The starting design is an 86-residue helical minibinder against a thioredoxin family protein from Methanomicrobia. None of these binders has been made or tested, so every structure and outcome is a prediction.

Target sequence: MKVEIFGPEPSCVECKASLKNAKKAVKELGLDIEVVKKNVISDEGRKLGIALTPALVIDGKVIKLGSVPSKDAVKAAIERMLKMLEEEIEVVNTRIKELRR

Starting design: LEEMLAEFKKEKEKADDDDIEELIKRFRRKFLVNFMDERKKFLKRIEELEEEGADPEEIERAKEEFLEFNESEKKKFREFMKELLQ

Backbone model:
């Protein structure tokens, strides 16, 4: 998992605030995941269709555009992604239990 | 998986009873992040094979490996959570 802040080069005040909030969120979750700044004018930025900065991108998914994400917003986004994966596990488990019967 | 369980047990010995629930939540998150990262490697490999126009049989084999990986990790996740919740 990688947390990315897309913005202009050099980093603006909003990009710096976004990075600070994202790093704080990751630390509070107890995760050792990479938080990085990316140039919005890049192949990645274009492929993601990023039109507004700062942009919060988690694991290649655009989460928020055009404003500084709060620490709590970053935490909630990460938790949602993990919950979705956990729910996928539960759906498969239910199907396996049905087949065993 | 064994490394995460060893780390959990080490931190559990240092934690107060009130902190144990948060510790379990943290290790759940650690496992799920690692699982997501490993899934991405399989999906990226399949995507590259499709873009290269690889043999349909090679693509199907890669997809089967992905499905086997998912089932194996799901079993490991269930076992991991049982160990944490003991």
């Amino acid at each position: 998992m990688k947390v990315e802040i897309f913005g202009p080069e050099p980093s603006c005040v909003e990009c710096k605030a976004s990075l600070k909030n994202a790093k704080k969120a990751v630390k509070e979750l107890g995760l050792d995941i990479e938080v990085v700044k990316k140039n919005v004018i890049s192949d990645e930025g274009r492929k993601l269709g990023i039109a507004l900065t700062p942009a919060l991108v988690i694991d290649g998914k655009v989460i928020k555009l055009g404003s500084v994400p709060s620490k709590d917003a970053v935490k909630a986004a990460i938790e949602r992604m993990l919950k979705m994966l956990e729910e996928e596990i539960e759906v498969v488990n239910t199907r396996i239990k049905e087949l065993r019967r | 998986l064994e490394e995460m369980l060893a780390e959990f047990k080490k931190e559990k010995e240092k934690a107060d009873d009130d902190d144990i629930e948060e510790l379990i939540k943290r290790f759940r998150r650690k496992f799920l992040v690692n699982f997501m990262d490993e899934r991405k490697k399989f999906l990226k490999r399949i995507e590259e094979l499709e873009e290269e126009g690889a043999d349909p049989e090679e693509i199907e084999r890669a997809k089967e490996e992905f499905l086997e990986f998912n089932e194996s990790e799901k079993k490991k996740f269930r076992e991991f959570m049982k160990e944490l919740l003991q």

The binder sits on the target with its second and third helices. On helix 2, L32, V33, F35 and M36 cover a hydrophobic patch that includes target M1, L31, L82, L85 and I89. Around them, R28, R29, R39 and K40 pair with the acidic target residues E79, E86, E88 and D59. Helix 3 lays K74, F77 and R78 along the stretch from target E86 to N93. Mutations always refer to the binder.

## Step 1: R26Q/R29K/V33I

The predicted binding outcome for R26Q/R29K/V33I, compared with the starting design, is a large loss. The variant has no reliable pose, so only the old contacts are known. R26 rests on target G30, V33 sits in the hydrophobic patch, and R29 reaches both target E79 and the backbone of target L29. Lysine keeps the charge but may not manage both interactions.

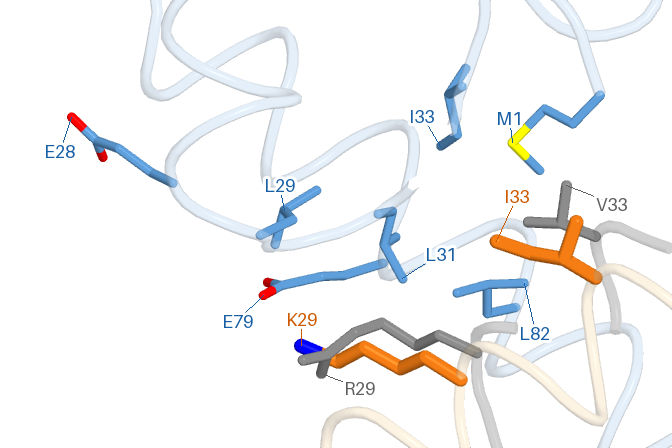
R29K and V33I near target M1, L29, L31, E79 and L82, with old side chains gray, new ones orange and target residues blue. Dashes in these pictures mark polar contacts in a single prediction; the description keeps to bonds found in a majority of the models.

## Step 2: L32Y/M36F/R39M

Modelling suggests that L32Y/M36F/R39M severely hinders recognition of the target. The binder cannot be placed with confidence. All three original helix 2 residues lie against target L85, so two added rings could crowd that spot. Methionine also cannot replace R39's salt bridge to target E88.

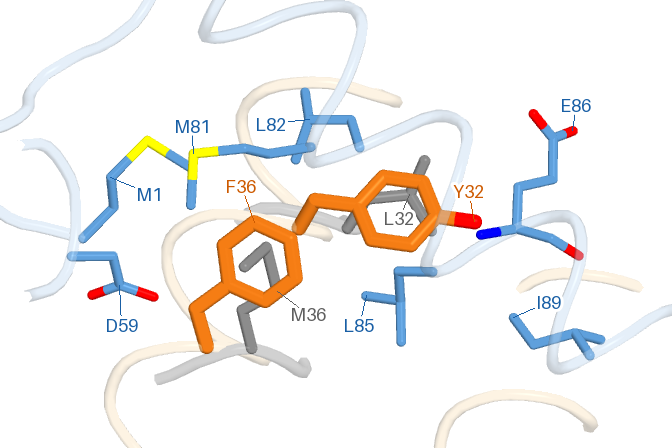
M36F and L32Y, laid onto the earlier design's pose, near target M1, L82, L85 and E86.

## Step 3: R28A/L32M/R78K

There is reason to expect that R28A/L32M/R78K makes binding much weaker. No dependable pose emerges to show why. Alanine gives up R28's salt bridges to target E79 and E86, while the other mutations alter the residues that meet target L82, L85 and N93.

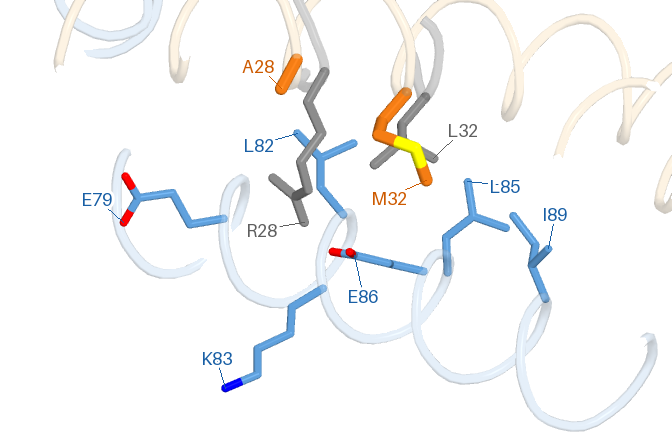
L32M and R28A near target E79, L82, L85 and E86.

## Step 4: R29E/E71L

The calculations indicate that R29E/E71L strongly disfavors complex formation. The pose is again uncertain. E71, on helix 3, only grazes target V92, so the likelier cause is R29E, which puts a negative charge where arginine pairs with target E79.

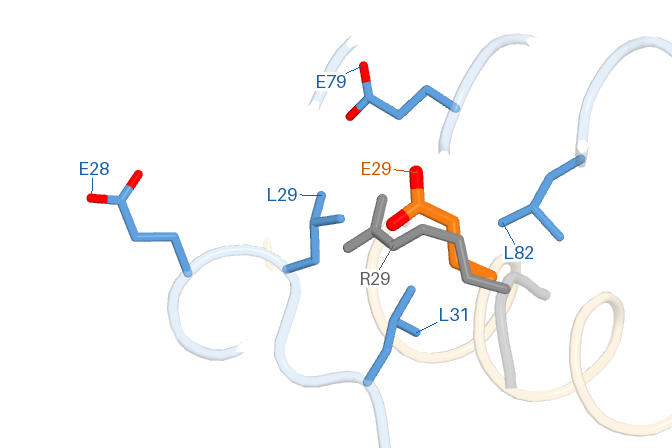
R29E near target E28, L29, E79 and L82.

## Step 5: R26Y/F35M/M36I

For R26Y/F35M/M36I, the predicted outcome is a large loss against the starting design. F35 normally covers target L85 and I89, M36 covers target M1, M81 and L85, and R26 lies on target G30. The central replacements stay hydrophobic but change shape, and without a trustworthy pose their effects cannot be separated.

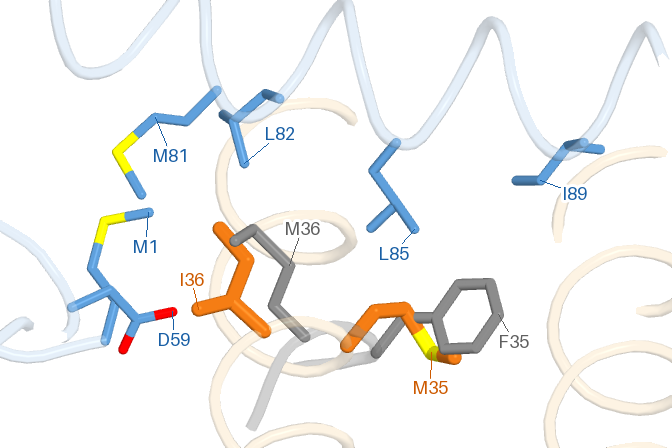
M36I and F35M, laid onto the earlier design's pose, near target M1, M81, L85 and I89.

## Step 6: M36A/K40N/K74M

The model suggests that M36A/K40N/K74M enhances recognition of the target. A36 makes only glancing contacts, N40 trades a salt bridge with target D59 for a hydrogen bond, and M74 brings an uncharged side chain against target I89.

The pose also shifts: binder V33 reaches target I33, binder L32 leaves target L85, and binder D37 escapes its close approach to the like-charged target D59. Relief of that repulsion may help, though no single mutation can be credited. This becomes the best design so far.

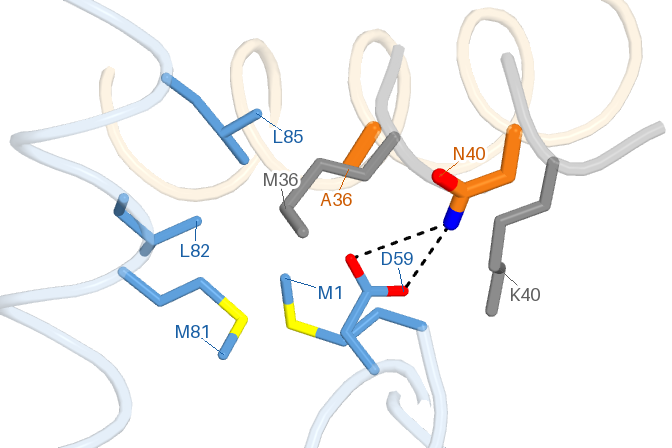
M36A and K40N near target M1, D59, M81 and L85.

## Step 7: E71L/R78P

E71L/R78P is expected to make binding stronger. Both positions are on helix 3 and have little hold on the target in the current pose. L71 now brushes target V92 and I96, and P78 brushes target N93.

Binder M74 adds packing on target E88 and a backbone hydrogen bond to target N93. Binder L32 regains target L85, while R39 loses it. Proline often bends a helix, so a reseated helix 3 is one possible explanation. Both mutations carry forward.

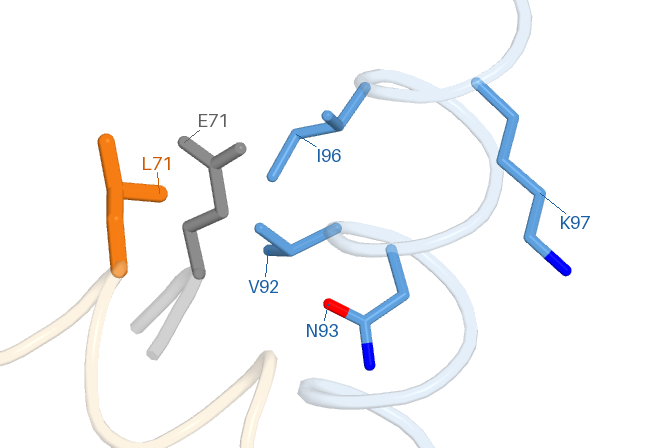
E71L near target V92, N93 and I96.

## Step 8: R28N/E51L

By calculation, R28N/E51L disfavors complex formation. Position 51, further along helix 2, has no steady target contact with either residue. At 28, a salt bridge to target E86 becomes a hydrogen bond, and a short neutral amide probably suits this acidic edge less well. The step 7 design stays.

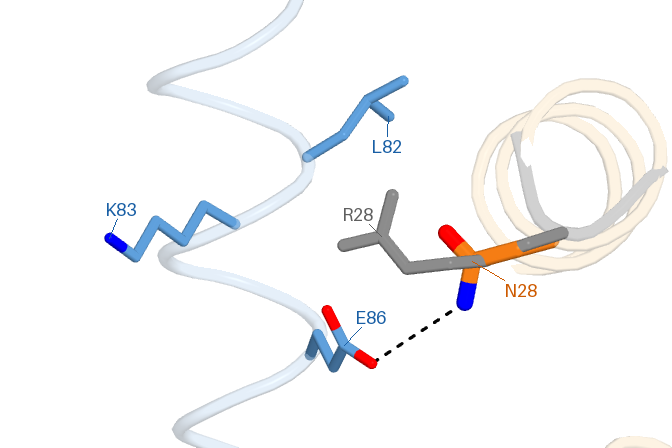
R28N near target L82, K83 and E86.

## Step 9: R29L/F77Y

Set against the best design so far, R29L/F77Y is a predicted loss. Leucine packs on target L31 and L82 but cannot make arginine's hydrogen bond to the backbone of target L29. Binder V33 also loses target M1. Y77 keeps the ring's packing and adds a hydrogen bond to target E86, which points suspicion toward position 29.

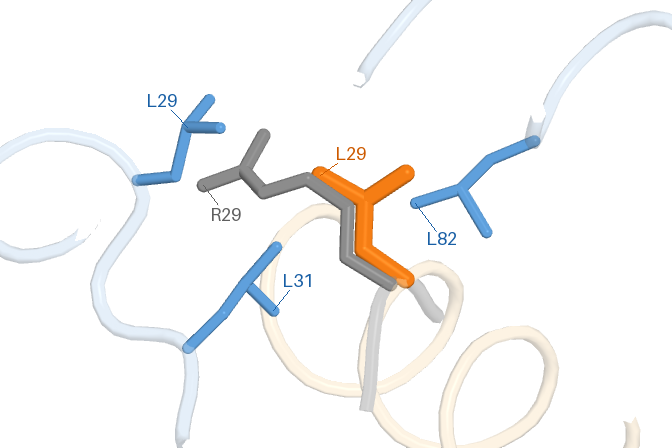
R29L near target L29, L31 and L82.

## Step 10: K25N/A36I/D37S

In the model, K25N/A36I/D37S improves recognition of the target. Where alanine only grazes target L85, I36 packs on both L85 and target M1. S37 keeps the hydrogen bond to the backbone of target M1 while removing a negative charge from the region near target D59. Position 25 has no steady contact either way, and binder L32 loses a contact with target E86.

Better filling of the hydrophobic patch is a plausible reason. Isoleucine at 36 also appears in the step 5 loss, so its partners or the pose seem to matter. This is the new best design so far.

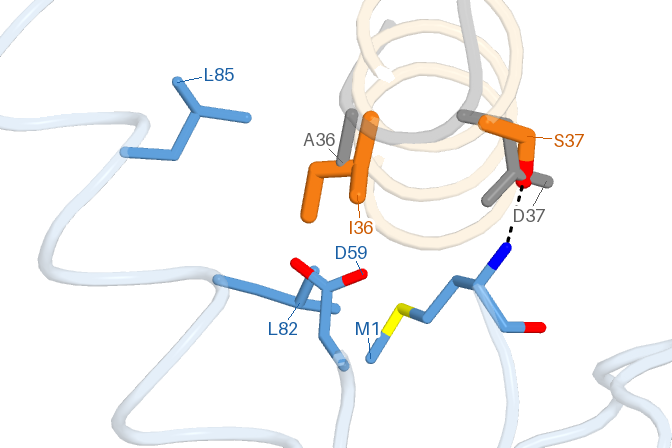
A36I and D37S near target M1, D59 and L85.

## Step 11: R29V/K30T/K75T

We can expect R29V/K30T/K75T to weaken binding. Both threonines keep the faint contacts of the lysines they replace. V29 packs on target L31 and L82 but loses the backbone hydrogen bond to target L29 and the salt bridge to target E79. Hydrophobic contact apparently does not make up for them.

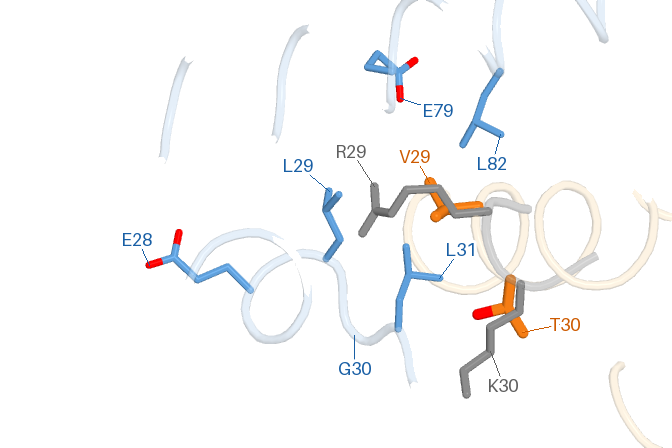
R29V and K30T near target L29, G30, L31 and E79.

## Step 12: F35I/I36A/E83K

The calculations have F35I/I36A/E83K strongly disfavoring the complex. I35 keeps target L85 but no longer reaches target I89, and A36 gives up firm packing on target M1 and L85. Position 83 stays clear of the target. Alanine at 36 is part of the step 6 gain, so the size of this drop may reflect the missing ring, or both side chains shrinking together.

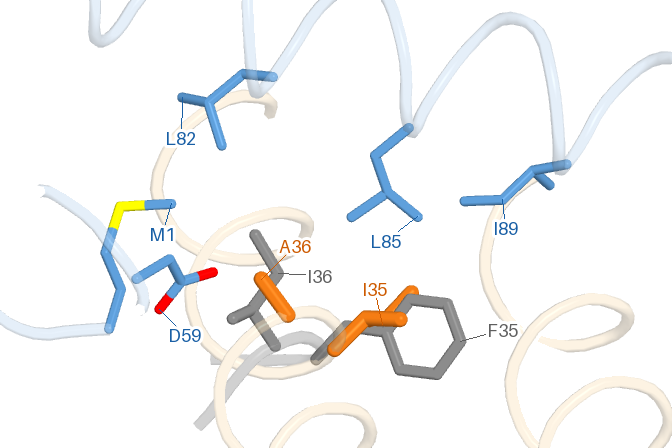
I36A and F35I near target M1, L85 and I89.

## Step 13: L32F/L71Q

The computed outcome for L32F/L71Q, relative to the best design so far, is a large loss. F32 touches more of the target than leucine does, adding E86 and I89, yet binder R28 and R29 both lose target E79. The ring may push that part of helix 2 out of position. Q71 swaps a light touch on target V92 for one on I96, and binder M74 loses target E88.

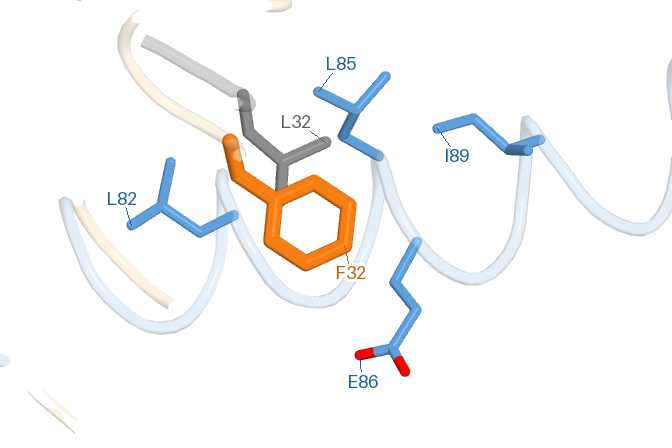
L32F near target L82, L85, E86 and I89.

## Step 14: R29I/L71Q/M74E

Our model suggests that R29I/L71Q/M74E greatly hinders recognition. I29 packs on target L31 and L82 but loses both of arginine's polar links. Q71 has no steady contact. E74 keeps target I89, V92 and N93 but stops packing on target E88, whose charge may repel it. Binder R39 loses its salt bridge to that same glutamate.

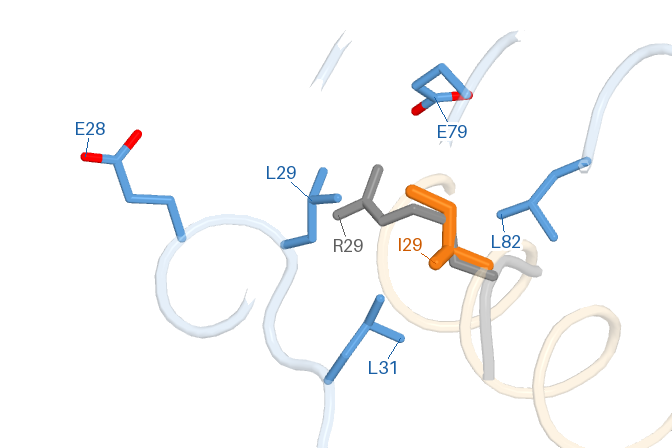
R29I near target L29, L31, E79 and L82.

## Step 15: K30L/L32Y/M74Y

Binding is expected to be much weaker with K30L/L32Y/M74Y. L30 gains packing on target L31, and Y32 and Y74 form hydrogen bonds to target E86 and E88, respectively. However, binder R28 and R29 again lose target E79, and F77 loses target E86. The echo of step 13 suggests that a ring at 32 costs more than its new contacts provide.

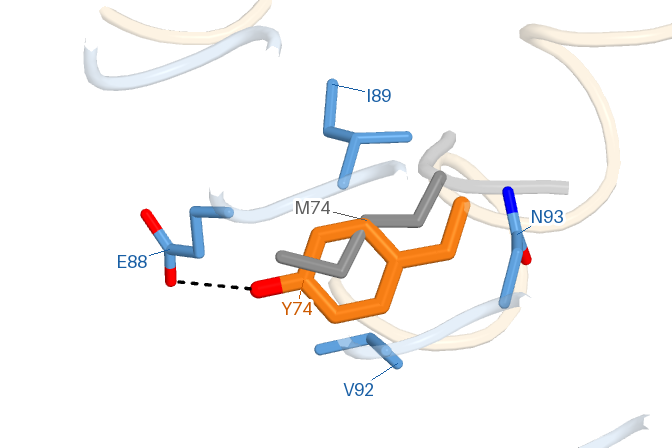
M74Y near target E88, I89, V92 and N93.

## Step 16: R29A/R39Q/N40T

The calculations indicate that R29A/R39Q/N40T works against complex formation. A29 packs only on target L31, which binder V33 now loses, and Q39 gives up the salt bridge to target E88. T40 preserves the hydrogen bond to target D59, so the two missing arginines are the likelier cause.

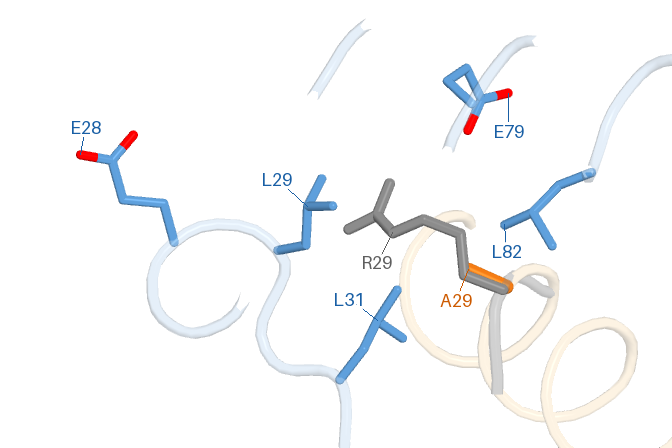
R29A near target L29, L31 and E79.

## Step 17: R29K/V33I/F77T

Compared with the best design so far, R29K/V33I/F77T comes out as a large predicted loss. K29 keeps the salt bridge to target E79 but not the backbone hydrogen bond to target L29. Binder I33 loses target L31, and the small T77 loses target E86. Binder R28 and R39 each drop a salt bridge, and new contacts elsewhere, including binder E51 with target K47, do not appear to compensate.

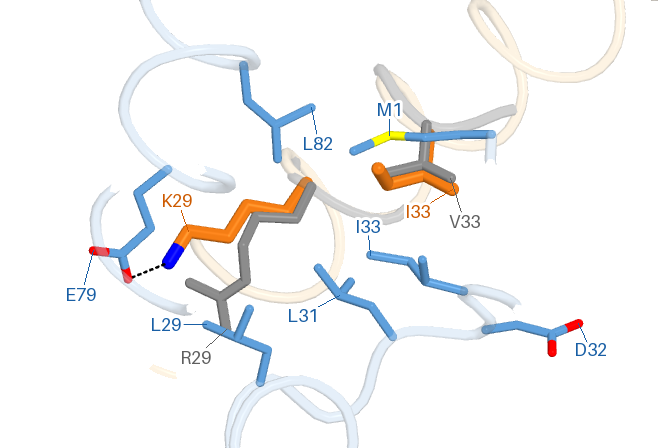
V33I and R29K near target M1, L29, L31, E79 and L82.

## Step 18: R26K/F35Q/I36V

Modelling suggests that R26K/F35Q/I36V sharply reduces recognition. K26 and V36 retain their predecessors' contacts, but Q35 leaves target L85 and only skims target I89. A polar amide is probably a poor cover for those hydrophobic residues. Binder R28 and R29 lose target E79 as well.

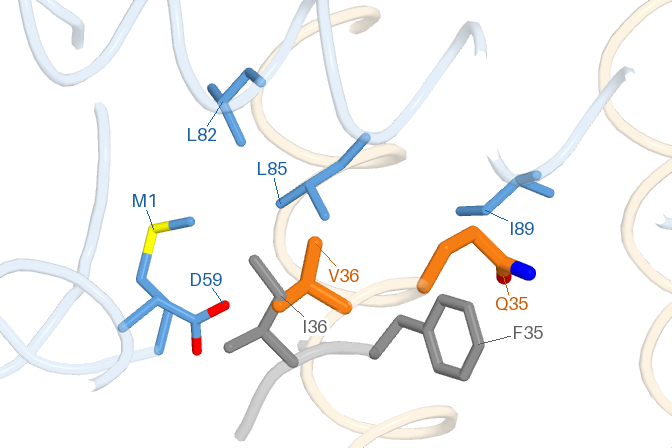
I36V and F35Q near target M1, L85 and I89.

## Step 19: E22V/L32F/L71V

There is reason to expect much weaker binding from E22V/L32F/L71V. The valines lose only faint contacts, with target E28 and V92. F32 again spreads onto target E86 and I89 while binder R28 and R29 lose target E79, and R39 switches from target E88 to D59. This repeats the pattern seen with rings at 32, so the step 10 design stays.

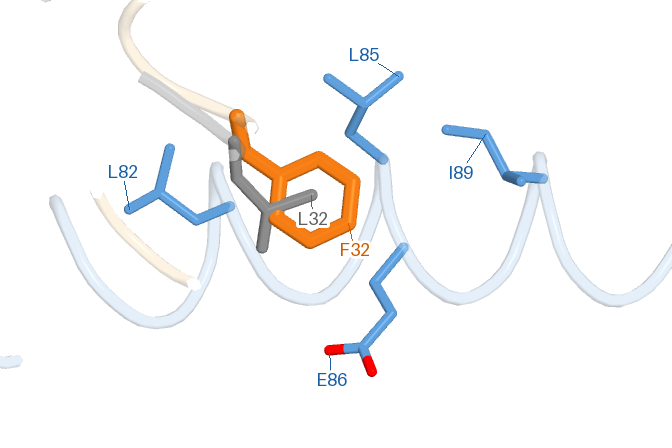
L32F near target L82, L85, E86 and I89.

## What the target wants

The best design overall is the one from step 10, carrying K25N/M36I/D37S/K40N/E71L/K74M/R78P relative to the start. It has a confidently modelled interface and is predicted to bind far better than the starting design.

Final design: LEEMLAEFKKEKEKADDDDIEELINRFRRKFLVNFISERNKFLKRIEELEEEGADPEEIERAKEEFLEFNLSEMKKFPEFMKELLQ

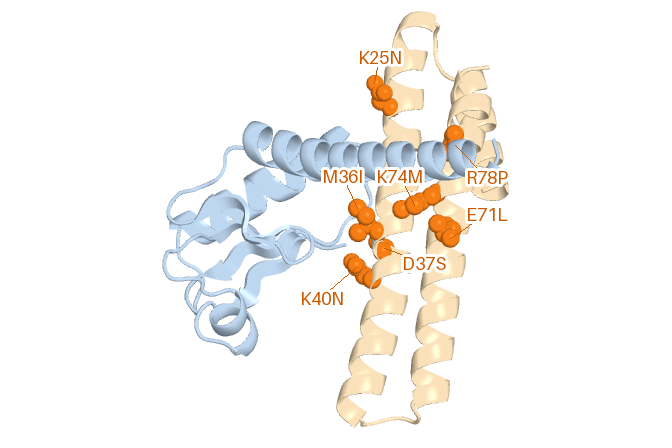
The whole final complex, with the target pale blue, the binder pale orange and the side chains that differ from the start shown as orange spheres.

Every step changes several residues, so these preferences are inferences. In the center, the predictions favor hydrophobic side chains of the right size: binder L32 on target L82 and L85, V33 toward target M1 and L31, F35 across target L85 and I89, and I36 on target M1 and L85. Helix 3 extends that cover with M74 and F77 around target I89.

At the rim, they favor arginines at binder positions 28, 29 and 39, facing target E79, E86 and E88. Every variant that replaces R29 fares worse, and no modelled substitute keeps its hydrogen bond to the target backbone. Near target M1 and D59, the neutral polar S37 and N40 supply hydrogen bonds.

The predictions argue against rings at 32, smaller or polar replacements for F35, and negative charges facing the target's glutamates. They also caution against trading the rim's salt bridges for extra contacts in the center.